# Nanobody edits against ribosomal protein uS8

The site on small ribosomal subunit protein uS8 from Candidatus Berkelbacteria poses a problem of mixed chemistry. Glycines and small hydroxyl residues leave backbone exposed beside a tyrosine ring, with both positive and negative charges nearby. A binder has to cover this surface while compensating the polar groups it takes out of water.

Target sequence: MNDPIADMFIQIQNAQNAQKKTLDVEFSKVKMAILNILKESQKINNFREIVDKRRPAVKKIEIELSQKGSLIKRISRPGRRVYVSGSRIPRPKSPRGLLILSTSEGMMTGEEARKKGLGGEIIGEVI

Starting nanobody (VHH): EVQLQASGGGLVQAGGSLRLSCAASRSIASMDLLGWYRQAPGKQRELVASIFRPGPTEYPDSVKGRFAISRDNAENTVYLQMNSLKPEDTAVYYCNTRDDELNNFWGQGTQVTVSS

The predicted pose of the binder on its target:
Amino acid sequence: MNDPIADMFIQIQNAQNAQKKTLDVEFSKVKMAILNILKESQKINNFREIVDKRRPAVKKIEIELSQKGSLIKRISRPGRRVYVSGSRIPRPKSPRGLLILSTSEGMMTGEEARKKGLGGEIIGEVI
Amino acid sequence: EVQLQASGGGLVQAGGSLRLSCAASRSIASMDLLGWYRQAPGKQRELVASIFRPGPTEYPDSVKGRFAISRDNAENTVYLQMNSLKPEDTAVYYCNTRDDELNNFWGQGTQVTVSS
């Protein structure tokens, strides 16, 4: 089963383990939304949309990795989706961790969704 | 691109029921989120029902227990069953789908008017 979100999480973890400063991934709006959450939570340094020089029609995202690595787990998968109601959003497993939810109002952290009373699909967890 | 056609609106007396339909031009089975929104004059558009691809539904307190969203993947149609209607439910109702790339598609609205 194809899971581009899980692939990006693995690519980020592998690049962090290899002590790379940047990583390029294929573009998607979902990836951009997730990366914005990671940037605002200081789990990555930055990201930006770029164009592949050899294939200008192909869009990519350049991710500037943090020197502090983070473990990012995929939770909901295409073959096993995980939803939580707004009143039942779990706390992150670590004090500095976060959940990433896809809600009816967009991608947001579990804390933000809880404050808004919104349920959603649990995309992943940063530990 | 997904084209959506909402229908089933009309005039109904308070306490009555109405069923809205939203036909989609493409498969809804692969959409991450299907929803109904409403907008009364001078008000912001508000969510009244949503259904996520895994099946869970959500409703705001103002309609919970009275409204039910459902889907028919074979007919590419989303429904909103509205029961125990109140005058404050009067609004233009819009259907919405969101794909797995966070693209939102909206239908034209259908007017629901609830008389006292």

Numbering runs sequentially along each chain, without an antibody scheme. Every structure here, and every gain, loss or tie, is a computational estimate and not a measurement.

At the start, the binder's CDR2 loop lies against target Arg81, Tyr83, Thr103, Gly119 and Gly120. CDR1 touches target Ser104, and CDR3 reaches target Ser102, Thr103 and the helical Lys29 and Val30. A script picks the edits, and each candidate is compared with the parent sequence, meaning the best design up to that point.

## Phe52→Leu + Arg53→Lys

The Phe52→Leu + Arg53→Lys variant is predicted to bind the target much worse. In the parent's CDR2, Phe52 rests against target Tyr83, Thr103 and Gly120, while Arg53 lies along the like-charged target Arg81. The candidate has no reliable placement, so its contacts cannot be read. Lysine keeps the charge, which makes the lost aromatic ring a plausible but unisolated cause.

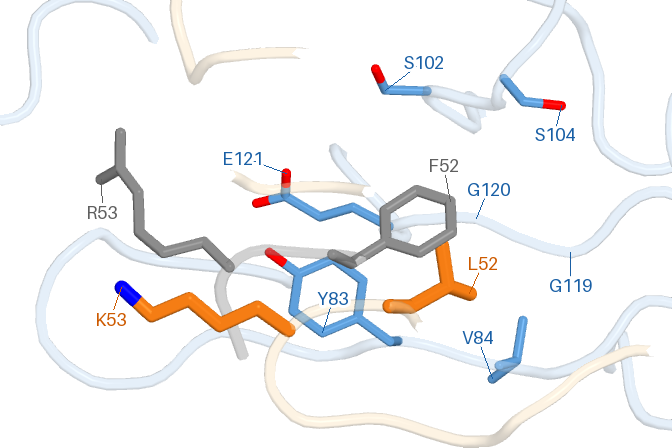
Phe52→Leu + Arg53→Lys near target Tyr83, Gly119 and Gly120, with old side chains gray, new ones orange and target residues blue. Each close-up shows one of several predicted models, with close polar atoms joined by dashes; the description keeps to bonds found in a majority of the models.

## Arg53→Ala + Asp100→Lys

The complex bearing Arg53→Ala + Asp100→Lys is likely about as tight as the parent's. Ala53 gives up both the contact with target Arg81 and the charge clash, while Lys100 in CDR3 only grazes target Val30, as aspartate does. Binder Pro54 leaves Arg81 and gains a backbone hydrogen bond to target Tyr83, binder Glu58 loses its bond to that tyrosine, and binder Asp32 nears the like-charged target Glu121. These shifts may cancel, and the parent stays.

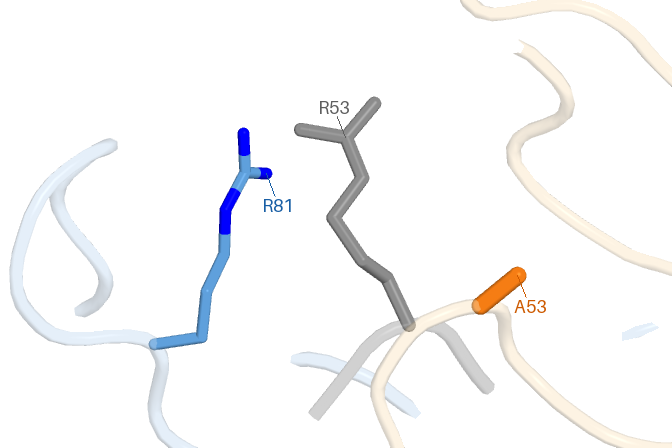
Arg53→Ala beside target Arg81.

## Leu33→Tyr + Pro54→Glu

Modelled with the target, the Leu33→Tyr + Pro54→Glu variant is seemingly a far weaker binder. The parent's Leu33, in CDR1, touches target Ser104, and its Pro54 touches target Arg81. Glutamate could in principle pair with that arginine, but no dependable complex emerges. Tyrosine may be too bulky, or CDR2 may need the rigidity of proline.

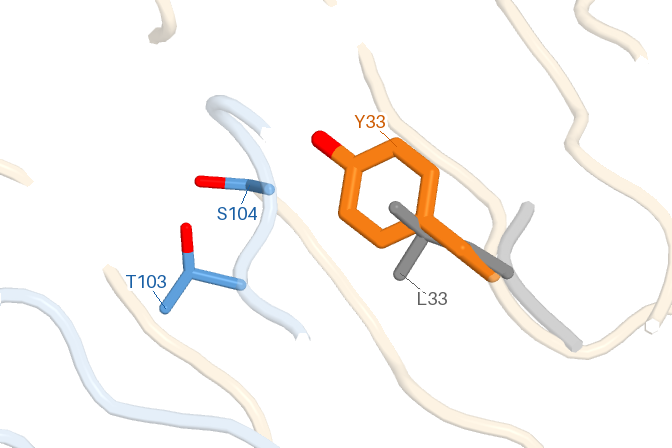
Leu33→Tyr beside target Thr103 and Ser104.

## Phe52→Trp + Glu58→Met

Phe52→Trp + Glu58→Met seems to enhance predicted affinity. Trp52 keeps the contacts with target Tyr83, Thr103 and Gly120. Met58, also in CDR2, surrenders glutamate's hydrogen bonds to target Tyr83 and the Gly119 backbone, but lies against both residues and adds Gly120. Binder Pro54 shifts from target Arg81 to Tyr83.

Glycines let a broad side chain approach the backbone closely, so better nonpolar coverage is a reasonable explanation, though neither edit can take sole credit. Both enter the parent sequence.

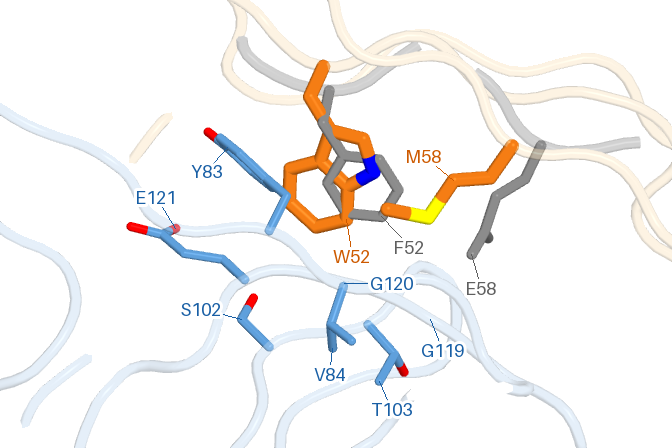
Phe52→Trp + Glu58→Met with target Tyr83, Thr103, Gly119 and Gly120.

## Leu33→Arg + Asp100→Gly

The Leu33→Arg + Asp100→Gly variant is expected to bind much worse, and it finds no trustworthy pose. Arginine puts a long, charged chain where leucine meets target Ser104. Glycine removes little direct contact, since Asp100 only skims target Val30, but it could loosen CDR3. Either effect could contribute.

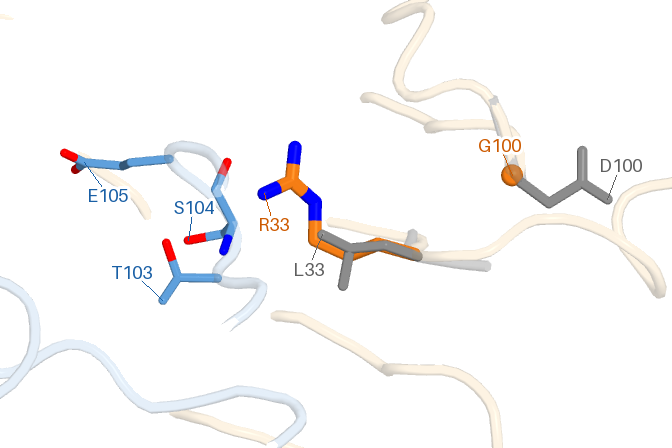
Leu33→Arg + Asp100→Gly laid onto the parent's pose, with target Thr103, Ser104 and Glu105.

## Met58→Ser + Glu101→Asp

The complex bearing Met58→Ser + Glu101→Asp is likely far looser than the parent's. Ser58 holds no lasting contact where methionine covers target Tyr83, Gly119 and Gly120. In CDR3, Glu101 hydrogen-bonds to the backbone of target Lys29, whereas Asp101 merely brushes Lys29 and Val30. Both side chains get shorter, and both ends of the interface lose contact.

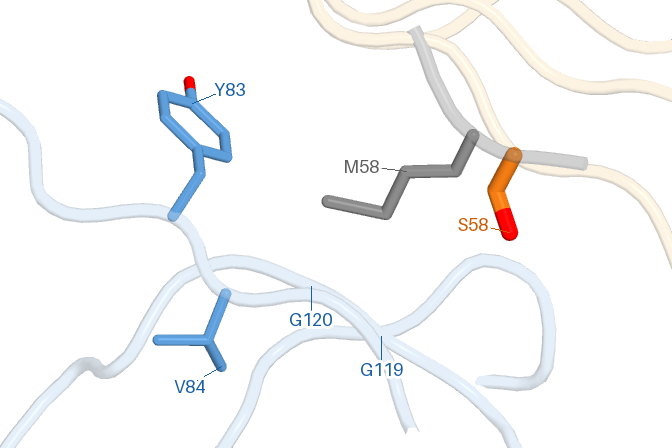
Met58→Ser with target Tyr83, Val84, Gly119 and Gly120.

## Trp52→Asn + Pro54→Glu

In the model, the Trp52→Asn + Pro54→Glu variant appears to be a much weaker binder, with no settled orientation. The parent's Trp52 spans target Tyr83, Thr103 and Gly120, and its Pro54 also leans on Tyr83. Two polar replacements probably strip away much of that nonpolar cover. Glu54 has now appeared in two large losses, never on its own.

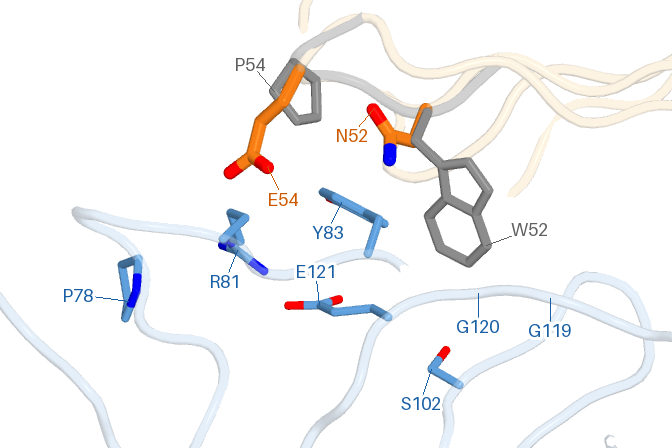
Trp52→Asn + Pro54→Glu laid onto the parent's pose, with target Arg81, Tyr83 and Gly120.

## Arg98→Met + Glu101→Ser

Arg98→Met + Glu101→Ser seems to diminish predicted affinity sharply, leaving no credible complex. In the parent's CDR3, Arg98 hydrogen-bonds to target Ser102 and the Thr103 backbone, and Glu101 to the target Lys29 backbone. Methionine cannot donate such bonds and serine has little reach, so the loop plausibly loses its polar anchors.

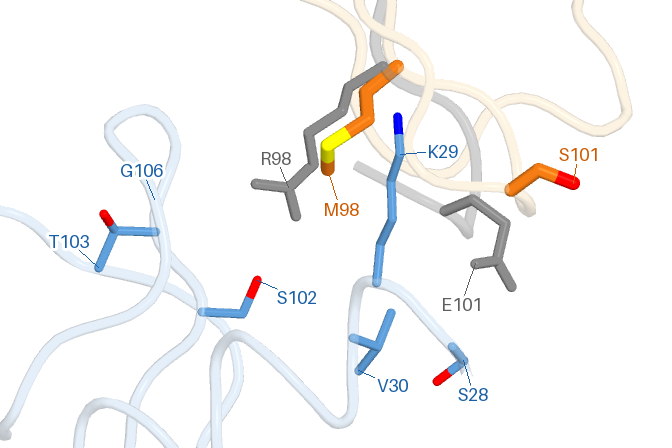
Arg98→Met + Glu101→Ser laid onto the parent's pose, with target Lys29, Ser102 and Thr103.

## Pro56→Phe + Glu101→Asp

The Pro56→Phe + Glu101→Asp variant is predicted to bind the target better. Phe56 in CDR2 keeps proline's contact with target Tyr83, now with an aromatic face. Asp101 nestles against target Ser28 and Lys29 and hydrogen-bonds to the backbone of both Lys29 and Val30, where glutamate bonds only to Lys29.

The same aspartate makes little contact when paired with Ser58, so its fit seems to depend on the rest of the interface. Both edits are carried forward.

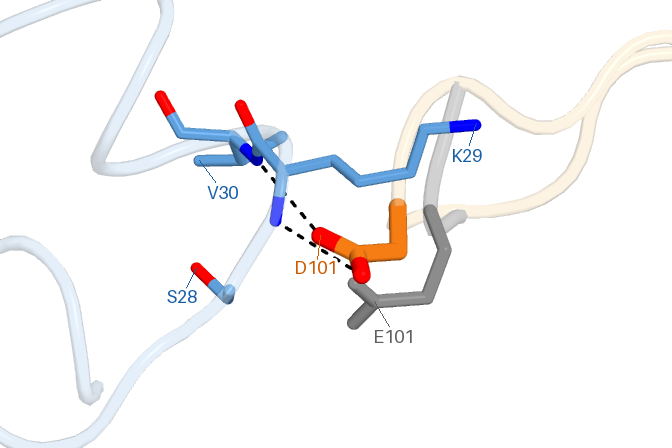
Glu101→Asp with target Ser28, Lys29 and Val30.

## Asp32→Ser + Phe56→Leu

The complex bearing Asp32→Ser + Phe56→Leu is likely much looser. Ser32 in CDR1 removes the charge clash with target Glu121 but makes no stable contact, and Leu56 scarcely reaches target Tyr83. Binder Asp101 also loses its hold on target Ser28 and Lys29, although binder Leu102 now touches Lys29. Any relief from repulsion seems outweighed by the lost contacts.

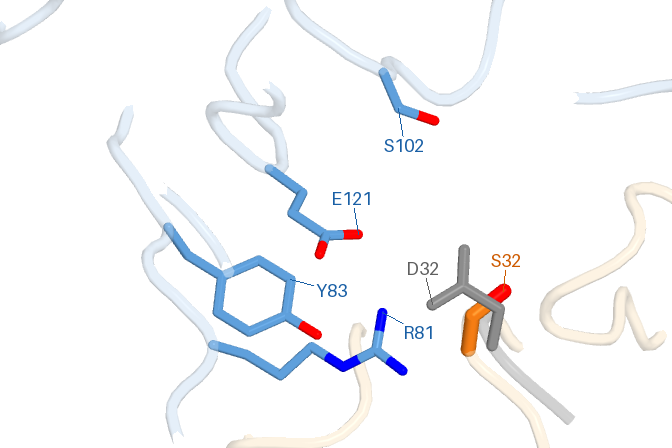
Asp32→Ser with target Arg81, Tyr83, Ser102 and Glu121.

## Phe56→Ile + Met58→Gln

As modelled, the Phe56→Ile + Met58→Gln variant is seemingly a far weaker binder. Ile56 still touches target Tyr83 and Gln58 still touches target Gly119, so the local contacts do not explain the drop. The visible loss is in CDR3, where Asp101 lets go of target Ser28 and Lys29, perhaps because the whole binder sits differently.

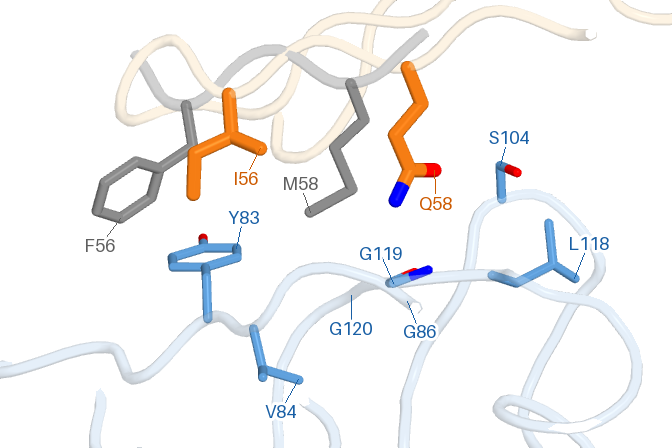
Phe56→Ile + Met58→Gln with target Tyr83, Val84, Gly119 and Gly120.

## Leu33→Gln + Asp100→Glu

Leu33→Gln + Asp100→Glu seems to diminish predicted affinity, though less severely. Gln33 keeps the contact with target Ser104, and Glu100 stays at the fringe of target Val30. Binder Asp101 again slips from target Ser28 and Lys29. Burying an amide in place of leucine may carry a cost, but the contacts at the edited positions offer no clear cause.

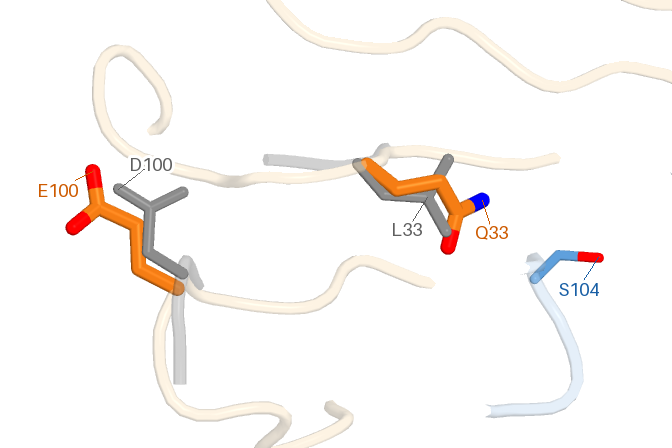
Leu33→Gln + Asp100→Glu with target Ser104.

## Asp32→Glu + Asp100→Tyr

The Asp32→Glu + Asp100→Tyr variant is expected to bind worse. Glu32 remains near the like-charged target Glu121. Tyr100 gains contact with target Arg81 and a hydrogen bond to target Tyr83, and binder Arg53 no longer crowds Arg81. However, binder Asp101 loses target Ser28 and its bond to the Lys29 backbone. Attractive new contacts apparently fail to pay for changes elsewhere.

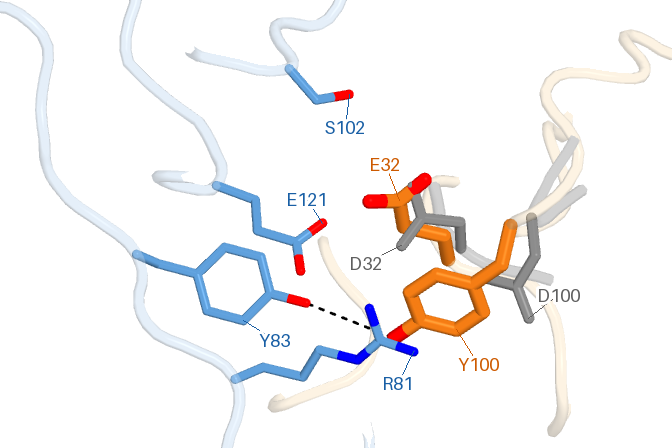
Asp32→Glu + Asp100→Tyr with target Arg81, Tyr83 and Glu121.

## Met58→Glu + Asn104→His

The complex bearing Met58→Glu + Asn104→His is likely tighter than the parent's. Position 58 returns to its original glutamate, trading simple contact with target Gly119 for a hydrogen bond to its backbone. In CDR3, neither Asn104 nor His104 has a persistent target contact, so any effect there is probably indirect.

Binder Trp52 extends to target Ser104 and Gly119, and binder Asp32 meets target Tyr83. Binder Phe56 leaves that tyrosine and lies against target Val84, Ser85 and Gly119. Binder Asp101 loses target Ser28 and its Lys29 backbone bond, so those contacts are not required for a predicted gain. Both edits join the parent sequence.

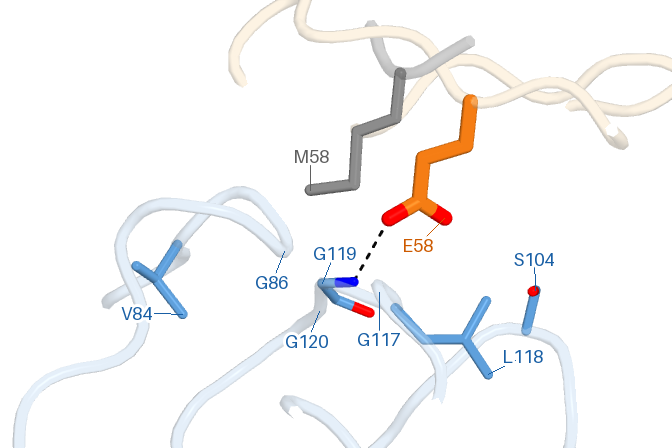
Met58→Glu with target Gly117, Leu118, Gly119 and Gly120.

## Phe56→Val + Asp101→Ser

Modelled with the target, the Phe56→Val + Asp101→Ser variant looks like a much weaker binder. Val56 sustains none of phenylalanine's contacts with target Val84, Ser85 and Gly119. Ser101, like the parent's aspartate, only brushes target Lys29 and Val30. Binder Glu58 settles against Gly119, but Trp52 withdraws from target Ser104 and Gly119, and Asp32 from target Tyr83. The contacts point toward the missing ring, although the edits are not separated.

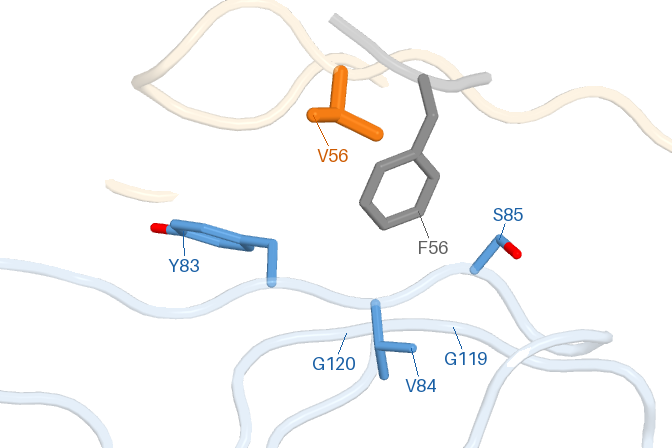
Phe56→Val with target Tyr83, Val84, Ser85 and Gly119.

## Asp32→Phe + Pro54→Ile

Asp32→Phe + Pro54→Ile seems to diminish predicted affinity greatly. Phe32 removes the clash with target Glu121 and touches target Arg81 and Tyr83, while Ile54 keeps proline's contact with Tyr83. Binder Arg53 moves away from Arg81 but loses its hydrogen bond to Tyr83, and binder Trp52 loses target Gly119. Replacing proline may reshape CDR2, which would fit the Glu54 candidates too.

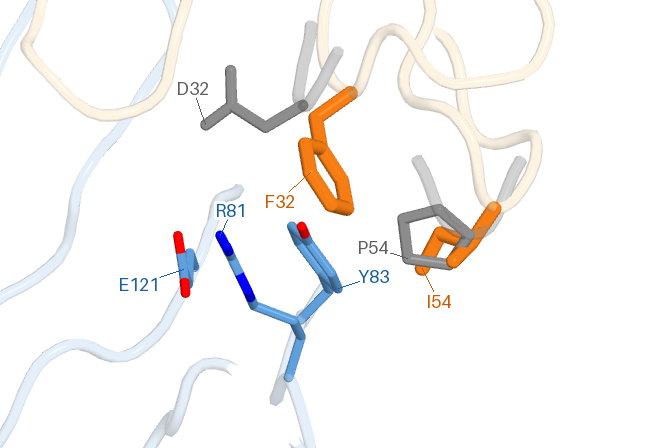
Asp32→Phe + Pro54→Ile with target Arg81, Tyr83 and Glu121.

## The resulting design

The best design overall is the Met58→Glu + Asn104→His candidate, which differs from the start by Phe52→Trp + Pro56→Phe + Glu101→Asp + Asn104→His. It is predicted to bind far better than the starting nanobody, and its interface is modelled with confidence.

Final sequence: EVQLQASGGGLVQAGGSLRLSCAASRSIASMDLLGWYRQAPGKQRELVASIWRPGFTEYPDSVKGRFAISRDNAENTVYLQMNSLKPEDTAVYYCNTRDDDLNHFWGQGTQVTVSS

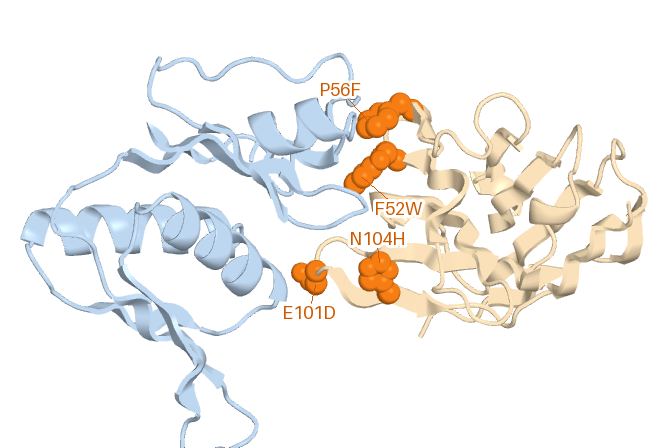
The whole final complex, with the target pale blue, the binder pale orange and side chains that differ from the start as orange spheres.

## What this target wants from a binder

The predictions favor aromatic cover from CDR2. Binder Trp52 spans target Tyr83, Thr103, Ser104, Gly119 and Gly120, and binder Phe56 covers target Val84, Ser85 and Gly119. They also favor keeping the binder's rigid Pro54 against Tyr83 and its Leu33 against Ser104. Binder position 58 accommodates methionine or glutamate, and the best model uses glutamate to bond to the Gly119 backbone.

Polar contacts complete the modelled interface. Binder Arg98 bonds to target Ser102 and the Thr103 backbone, Arg53 to target Tyr83, and Asn103 to target Lys29. Binder Asp100 forms a salt bridge with target Arg81, and Leu102 supplies a nonpolar contact with target Val30. Binder position 101 is acidic in every improved candidate, although its contacts vary.

The predictions disfavor leucine or asparagine at binder position 52, branched aliphatic residues at 56, serine or glutamine at 58, and the tested replacements for Leu33, Pro54 and Arg98. Like charges persist in the best model, with binder Asp32 and Asp100 near target Glu121 and binder Arg53 near target Arg81, yet no candidate that relieves such a clash comes out ahead. Because every edit comes with a partner, these preferences are inferences from combinations.